# Side-chain requirements of a minibinder for YcnE

A site that mixes aromatic and aliphatic side chains with charged and polar groups poses a double problem: a binder must cover nonpolar surface without leaving buried polar atoms unpaired. Here a 63-residue minibinder faces such a site on YcnE, a putative bacterial monooxygenase. All structures and effects on binding are computed, not measured, and reflect a model's assessment of the predicted interface.

Target sequence: METTAVKNREDKTGVTFNAYYRVHPDDRQKFIDAVADHIPYTAAQPGCVFYVFAADILDPNTFHLSEGWEDEEAITIHHDSAPFREALNEVMTSVRILDHQGQRYEIAAHADGSPPGGVTVTA

Starting binder: MSKEEEEKEIVKSLHAILSKLKRIAAEDDSEEVKKLIKEVYEIVMEFIEETGNPKLLEYLFLH

Predicted starting complex, target first:
Amino acid sequence: METTAVKNREDKTGVTFNAYYRVHPDDRQKFIDAVADHIPYTAAQPGCVFYVFAADILDPNTFHLSEGWEDEEAITIHHDSAPFREALNEVMTSVRILDHQGQRYEIAAHADGSPPGGVTVTA
Amino acid sequence: MSKEEEEKEIVKSLHAILSKLKRIAAEDDSEEVKKLIKEVYEIVMEFIEETGNPKLLEYLFLH
């Protein structure tokens, strides 16, 4: 039931990244193979709120990456980790990326539906 | 011009070269183009590591 891409229900995200990678059609599987193994490791890291790759419904060779991190320390640990570095190296040296763009967002406020005063309304 | 601004401009330039090489590889997947991609990638990663500024790594995959 619970996936490796989403760790918990409490949202402590302080920074989020959204990116896409448009992969050469002949390298689609190579991209998947290059990134797949580091996903569960990354999702389990302290300070990772979510870490998800998804294929675009309208272009199966475009992949979207969504990440949520509690703080800058968590991001630094992730970027210095061997599983991430290995995936980055393989993608950058062996996969033909036709186009990519990403954004970093710093969260100013959370709107999780909780009433003022911190009352949790879980069923 | 600050040292950090110079470092950012160098990473931007190396990334632009890498991006061009990857676009060439999409049309001409020769071993020589692949080798150049690996060489430029190693240069930019070594440079970023030498700066001690890990935020420069974000530039490679956000742009």

Each design is compared with the parent sequence, the best found up to that point. Residues such as H79 belong to the target unless marked as the binder's, and "position" always refers to the binder.

## 1. Positions 55 and 57

The replacements are K to N at position 55 and L to V at position 57, both in helix 3. The lysine pairs with E72 but lies near the positive R104, and the leucine touches H79. The design ranks better and becomes the parent sequence. Asparagine hydrogen-bonds to T76 and H79, while valine meets H79, F84 and L88. Reduced repulsion and closer packing may both contribute.

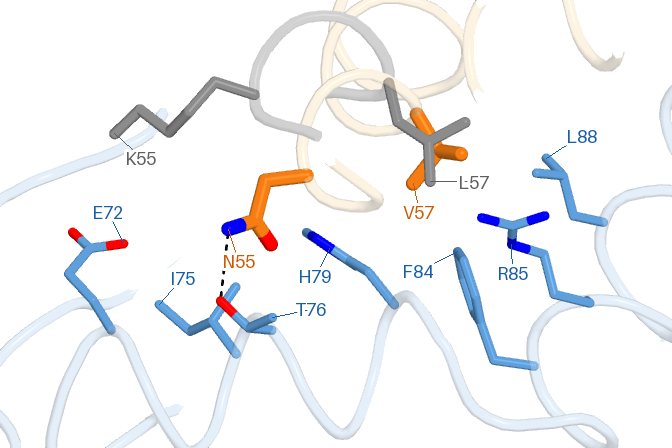
K to N at position 55 and L to V at position 57 near T76, H79 and F84, with old side chains gray, new ones orange and target residues blue. Here and below, any dashes link polar atoms that lie close in one sampled model; the text follows the consensus of the predictions, so the two can differ.

## 2. Positions 48 and 55

I to E at position 48 alters a helix 2 residue that grazes R85, and N to G at position 55 removes the partner of T76 and H79. Computed binding falls sharply. The model cannot place the binder reliably, so lost hydrogen bonds and a helix loosened by glycine are only possible causes.

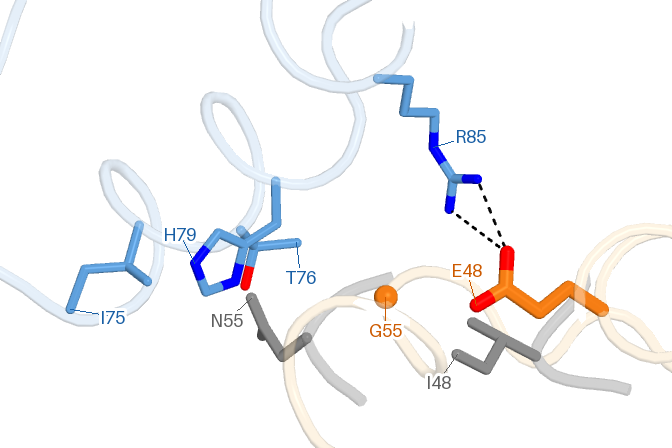
I to E at position 48 and N to G at position 55, with T76, H79 and R85.

## 3. Positions 41 and 57

Y to F at position 41, in helix 2, accompanies V to A at position 57. The tyrosine hydrogen-bonds to N89 and touches M92 and T93, while the valine contacts H79, F84 and L88. This design ranks worse. Phenylalanine gains L88 but loses the hydrogen bond, and alanine retains only F84. The shorter side chain may leave nonpolar surface uncovered.

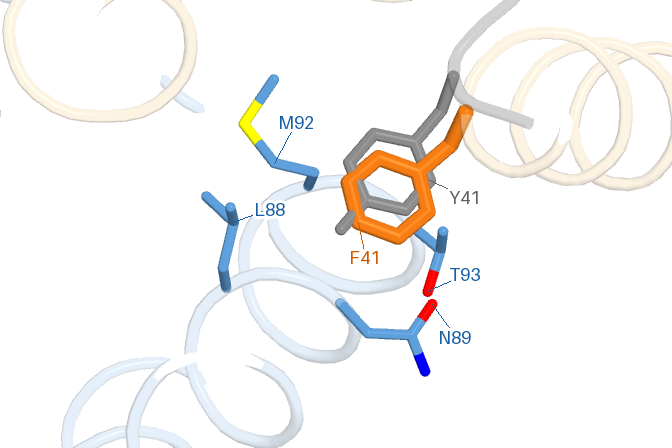
Y to F at position 41, beside L88, N89, M92 and T93.

## 4. Position 41

Y to H at position 41 changes only the tyrosine bonded to N89. Predicted binding is essentially unchanged, and the parent sequence stays. Histidine preserves that bond and the contacts with M92 and T93, suggesting that the larger ring is dispensable.

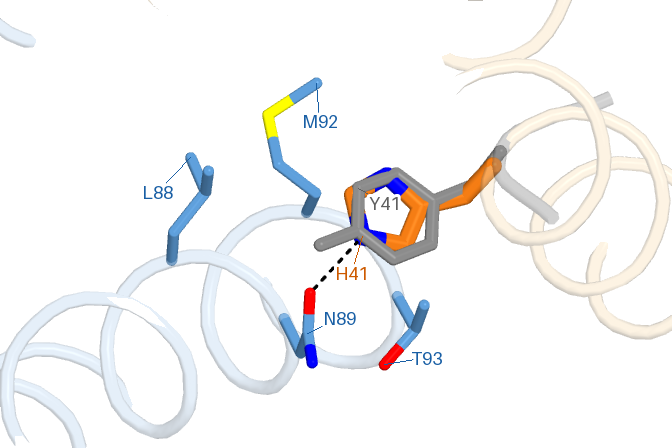
Y to H at position 41, beside N89, M92 and T93.

## 5. Positions 41 and 46

Y to Q at position 41, facing N89, M92 and T93, comes with E to K at position 46, which has no lasting target contact. The pair is predicted to improve binding and is carried forward. Glutamine keeps the N89 bond, and binder H15 gains one to H100. The lysine finds no steady partner, although an indirect contribution cannot be excluded.

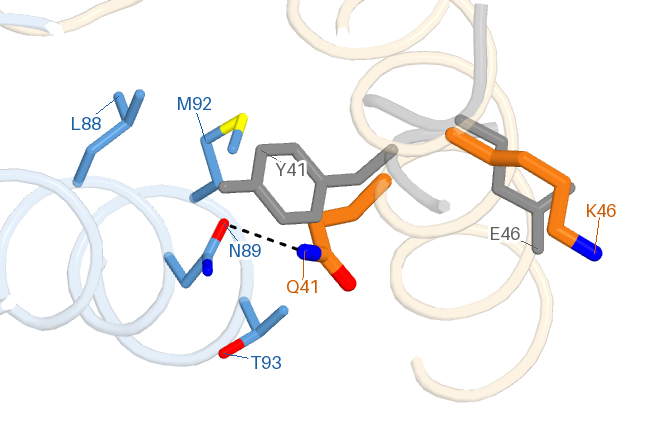
Y to Q at position 41 and E to K at position 46, with N89, M92 and T93.

## 6. Positions 54 and 63

P to S at position 54 is combined with H to N at position 63. The proline rests against H79 and D80, and the terminal histidine touches F17 and hydrogen-bonds to E67. The design ranks far worse. Serine adds a bond to D80, but the E67 bond disappears, as do those from binder K22 to the target backbone. Losing proline's rigidity or histidine's fit may shift the binder.

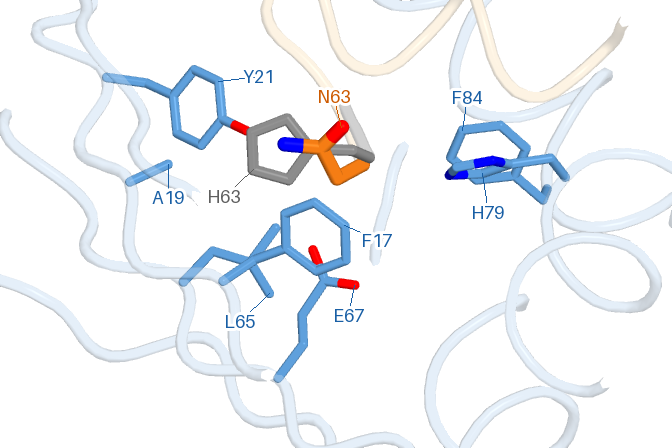
H to N at position 63, near F17, Y21 and E67.

## 7. Positions 58 and 60

E to D at position 58 shortens a side chain that touches F17 and pairs with R104. L to G at position 60 removes one that covers L88 and M92 from the C-terminal loop. By the model, binding is much less likely, and no dependable pose emerges. Lost hydrophobic contact and a more flexible loop are plausible causes.

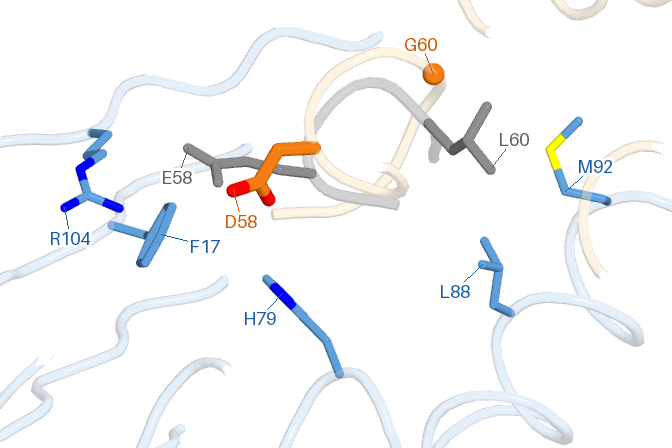
E to D at position 58 and L to G at position 60, with F17, L88, M92 and R104.

## 8. Position 62

L to F at position 62 enlarges a loop residue seated among Y21, F53, F84, A87, L88 and V91. The design is predicted to bind much more weakly. Phenylalanine lies instead against F17 and A19, with a backbone bond to G102, suggesting that the ring fits the pocket less readily than leucine.

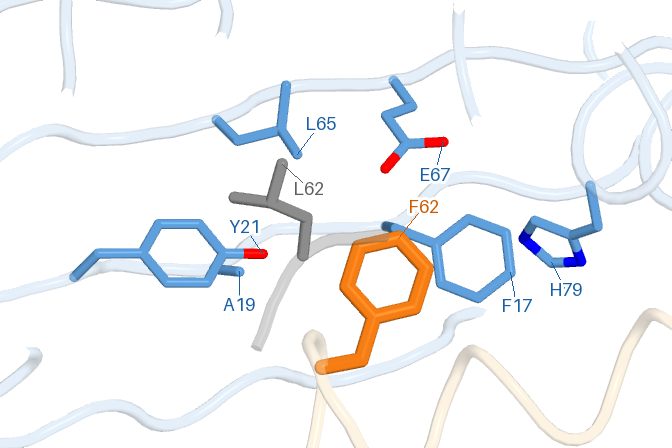
L to F at position 62 near F17, A19 and Y21, with the old binder superimposed on the new pose.

## 9. Positions 58 and 60

E to L at position 58 replaces the partner of R104, and L to T at position 60 alters the contact with L88 and M92. Computed binding drops steeply. The new leucine keeps F17 without the salt bridge, while threonine leaves the nonpolar patch and makes a backbone bond to H100. That bond probably cannot compensate for the lost packing.

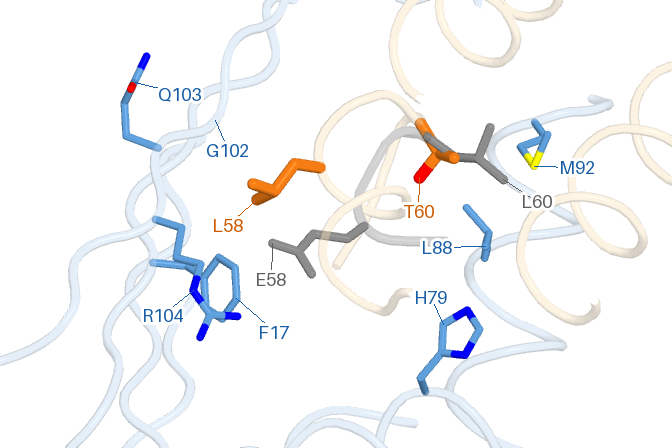
E to L at position 58 and L to T at position 60, with F17, L88, M92 and R104.

## 10. Positions 22 and 61

K to Q at position 22, in helix 1, joins F to P at position 61. The lysine bonds to the backbone of V91, M92 and V95, and the phenylalanine touches M92, I97 and H100. Predicted binding tightens, and both replacements are kept. Glutamine makes only marginal contact, proline retains M92 and H100, and binder L18 now reaches M92. Proline may help by restraining the loop, although its effect is not isolated.

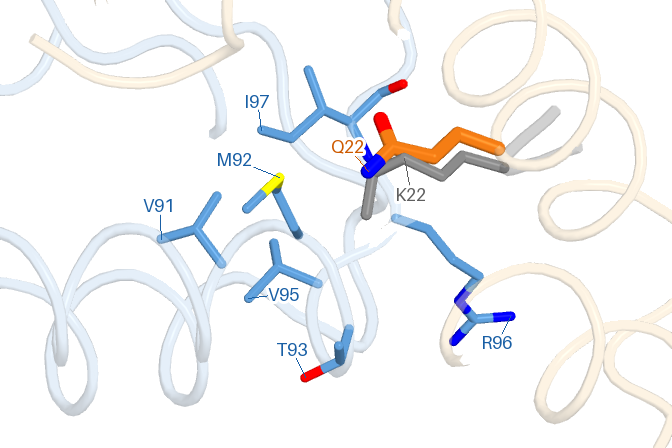
K to Q at position 22, near V91, M92, V95 and I97.

## 11. Positions 26 and 62

A to G at position 26 affects a residue that skims H24, R96 and L98, while L to F at position 62 changes the pocket leucine. The result ranks far worse. The ring occupies the pocket this time, but binder H15 loses its H100 bond and binder A25 leaves R96. Pocket crowding and a less stable helix 1 could both matter.

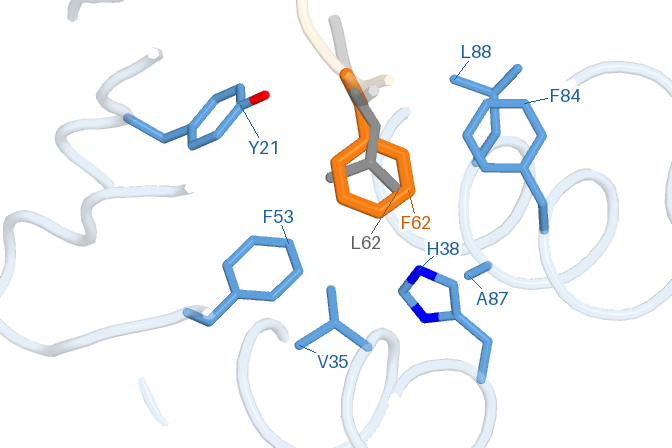
L to F at position 62, among Y21, V35, H38, F53 and F84.

## 12. Positions 22 and 25

Q to R at position 22 and A to T at position 25 enlarge a glutamine loosely adjoining M92 and I97 and an alanine resting on R96. Together they are predicted to impair binding greatly. Neither new residue packs closely, and binder Q41 loses its N89 bond. The added bulk may displace the helices.

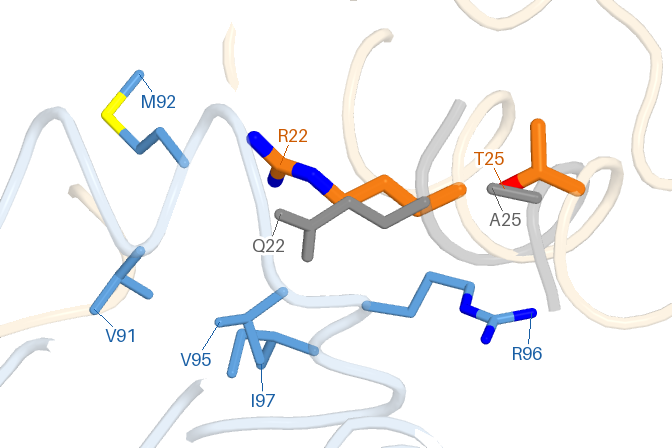
Q to R at position 22 and A to T at position 25, near M92, R96 and I97.

## 13. Positions 37 and 62

I to Y at position 37 replaces a light contact with M92 and T93, and L to V at position 62 shortens the pocket residue. Computed binding goes down substantially. Tyrosine bonds to the M92 backbone, but valine touches only V91 and is probably too short to fill the pocket.

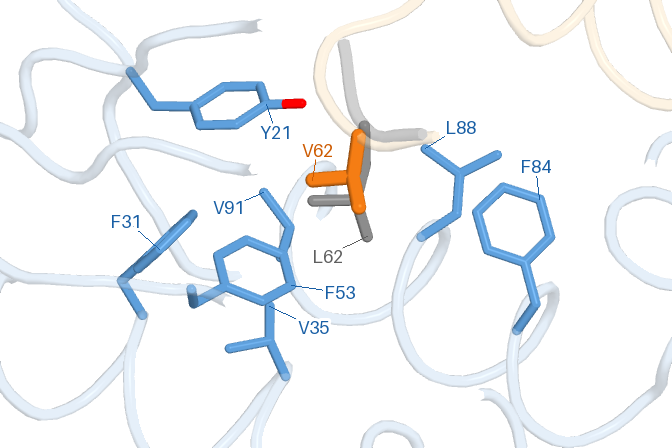
L to V at position 62, with Y21, F53, F84 and V91.

## 14. Positions 34 and 41

K to R at position 34, which lacks a steady target contact, accompanies Q to F at position 41, the partner of N89. The ranking hardly moves, and neither is retained. Arginine remains unengaged, while phenylalanine loses the hydrogen bond and reaches L88, perhaps an even exchange.

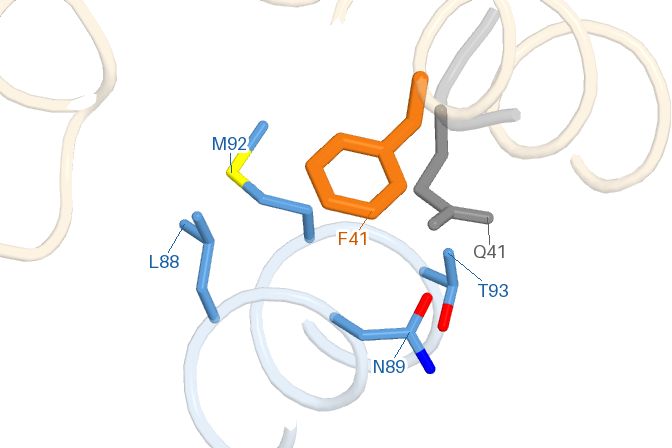
Q to F at position 41, beside L88, N89, M92 and T93.

## 15. Positions 19 and 22

S to L at position 19 and Q to A at position 22 replace polar residues that brush H100 and the M92 region, respectively. Much weaker binding is predicted. Leucine only grazes I97, alanine has no stable contact, and binder L62 loses Y21 and V35. The local contacts do not explain so large an effect.

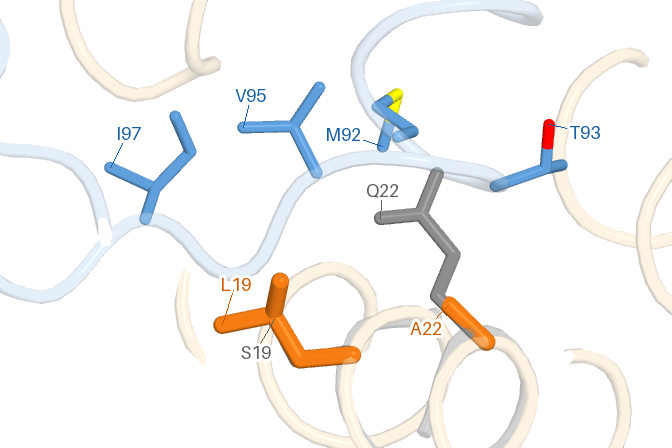
S to L at position 19 and Q to A at position 22 near M92 and I97, with the old binder overlaid on the new pose.

## 16. Position 18

L to W at position 18 enlarges a helix 1 residue lying against M92. Computed binding goes up, and this design becomes the parent sequence. Tryptophan spans M92 and I97 and bonds to the M92 backbone, while binder Q22 gains a bond to the I97 backbone. The indole likely suits this spot by combining a broad nonpolar face with a hydrogen-bond donor.

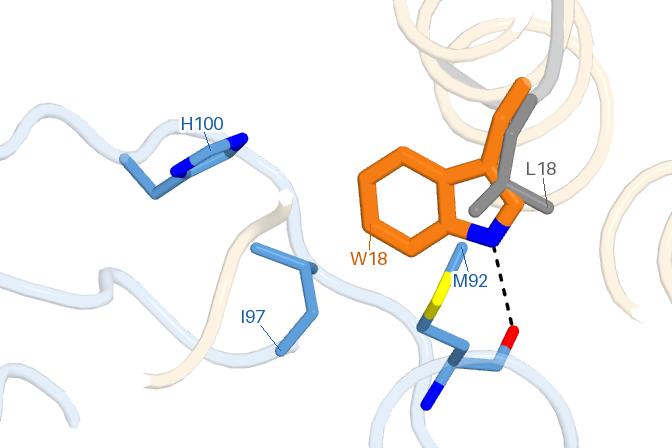
L to W at position 18, with M92, I97 and H100.

## 17. Position 58

E to Q at position 58 neutralizes the residue that touches F17 and pairs with R104. The design ranks about level, and glutamate stays. Glutamine contacts both only faintly, so the salt bridge appears to contribute little. This casts suspicion on position 60 in designs 7 and 9, without isolating it.

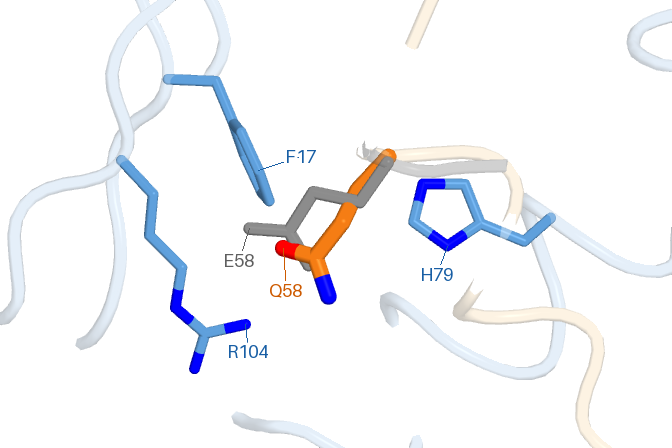
E to Q at position 58, near F17, H79 and R104.

## 18. Position 62

L to F at position 62 now replaces a leucine contacting V35, F53, F84, A87 and L88. The change is predicted to impair binding. Phenylalanine keeps these neighbors and adds Y21 and H38, so lost packing is no explanation. A rigid, flat ring may match the pocket less well.

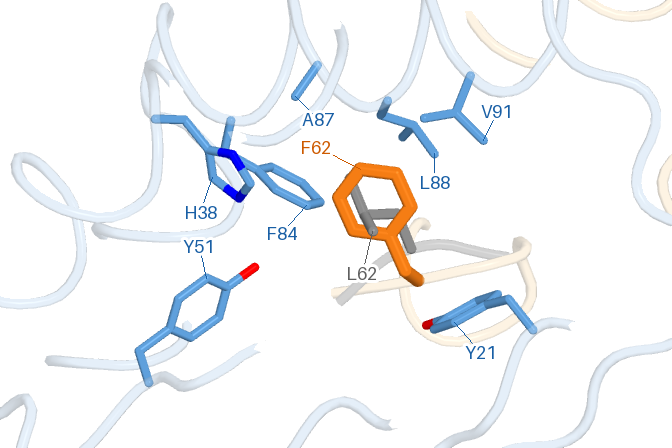
L to F at position 62, among Y21, H38, Y51, F84 and L88.

## 19. Positions 41 and 62

Q to F at position 41 removes the amide bonded to N89, and L to F at position 62 again exchanges the pocket leucine. The design ranks worse. The first ring gains L88 and the second packs as in design 18, which suggests that the penalty at position 62 persists.

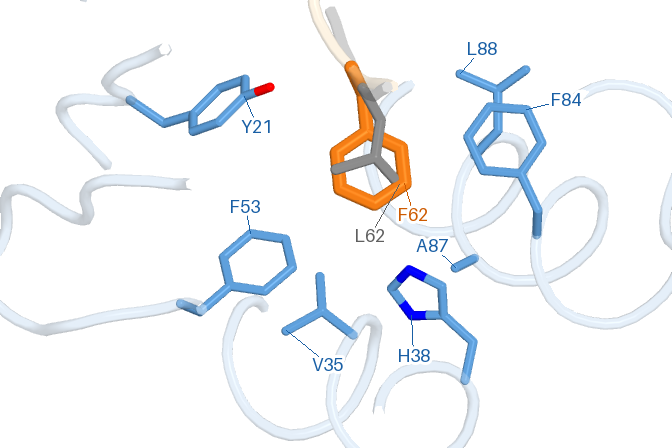
L to F at position 62, surrounded by Y21, V35, H38, F53 and F84.

## What the predictions favor

Design 16 is the best overall, ranking far above the start with a confidently predicted interface. It carries binder W18, Q22, Q41, K46, N55, V57 and P61.

Final binder: MSKEEEEKEIVKSLHAIWSKLQRIAAEDDSEEVKKLIKEVQEIVMKFIEETGNPNLVEYLPLH

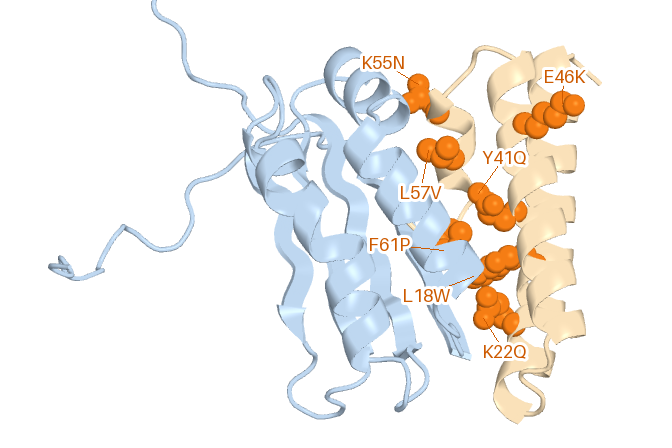
The final complex, with the target pale blue, the binder pale orange and side chains that differ from the start as orange spheres.

The predictions favor a C-terminal loop with leucine at position 62 in the pocket lined by V35, F53, F84 and L88, and tryptophan at position 18 against M92 and I97. Paired replacements also support leucine at position 60, proline at 61, a neutral hydrogen-bonding residue at 55 and valine at 57, though less directly. Position 41 accepts several polar or aromatic side chains, and position 58 need not be charged.

The changes to avoid, by the model, are phenylalanine at position 62 and, on paired evidence, valine there, glycine at 26, 55 or 60, extra bulk at 22 and 25, nonpolar replacements at 19 and 22, and the joint loss of binder P54 and H63. A side chain's fit appears to matter more than how many neighbors it touches.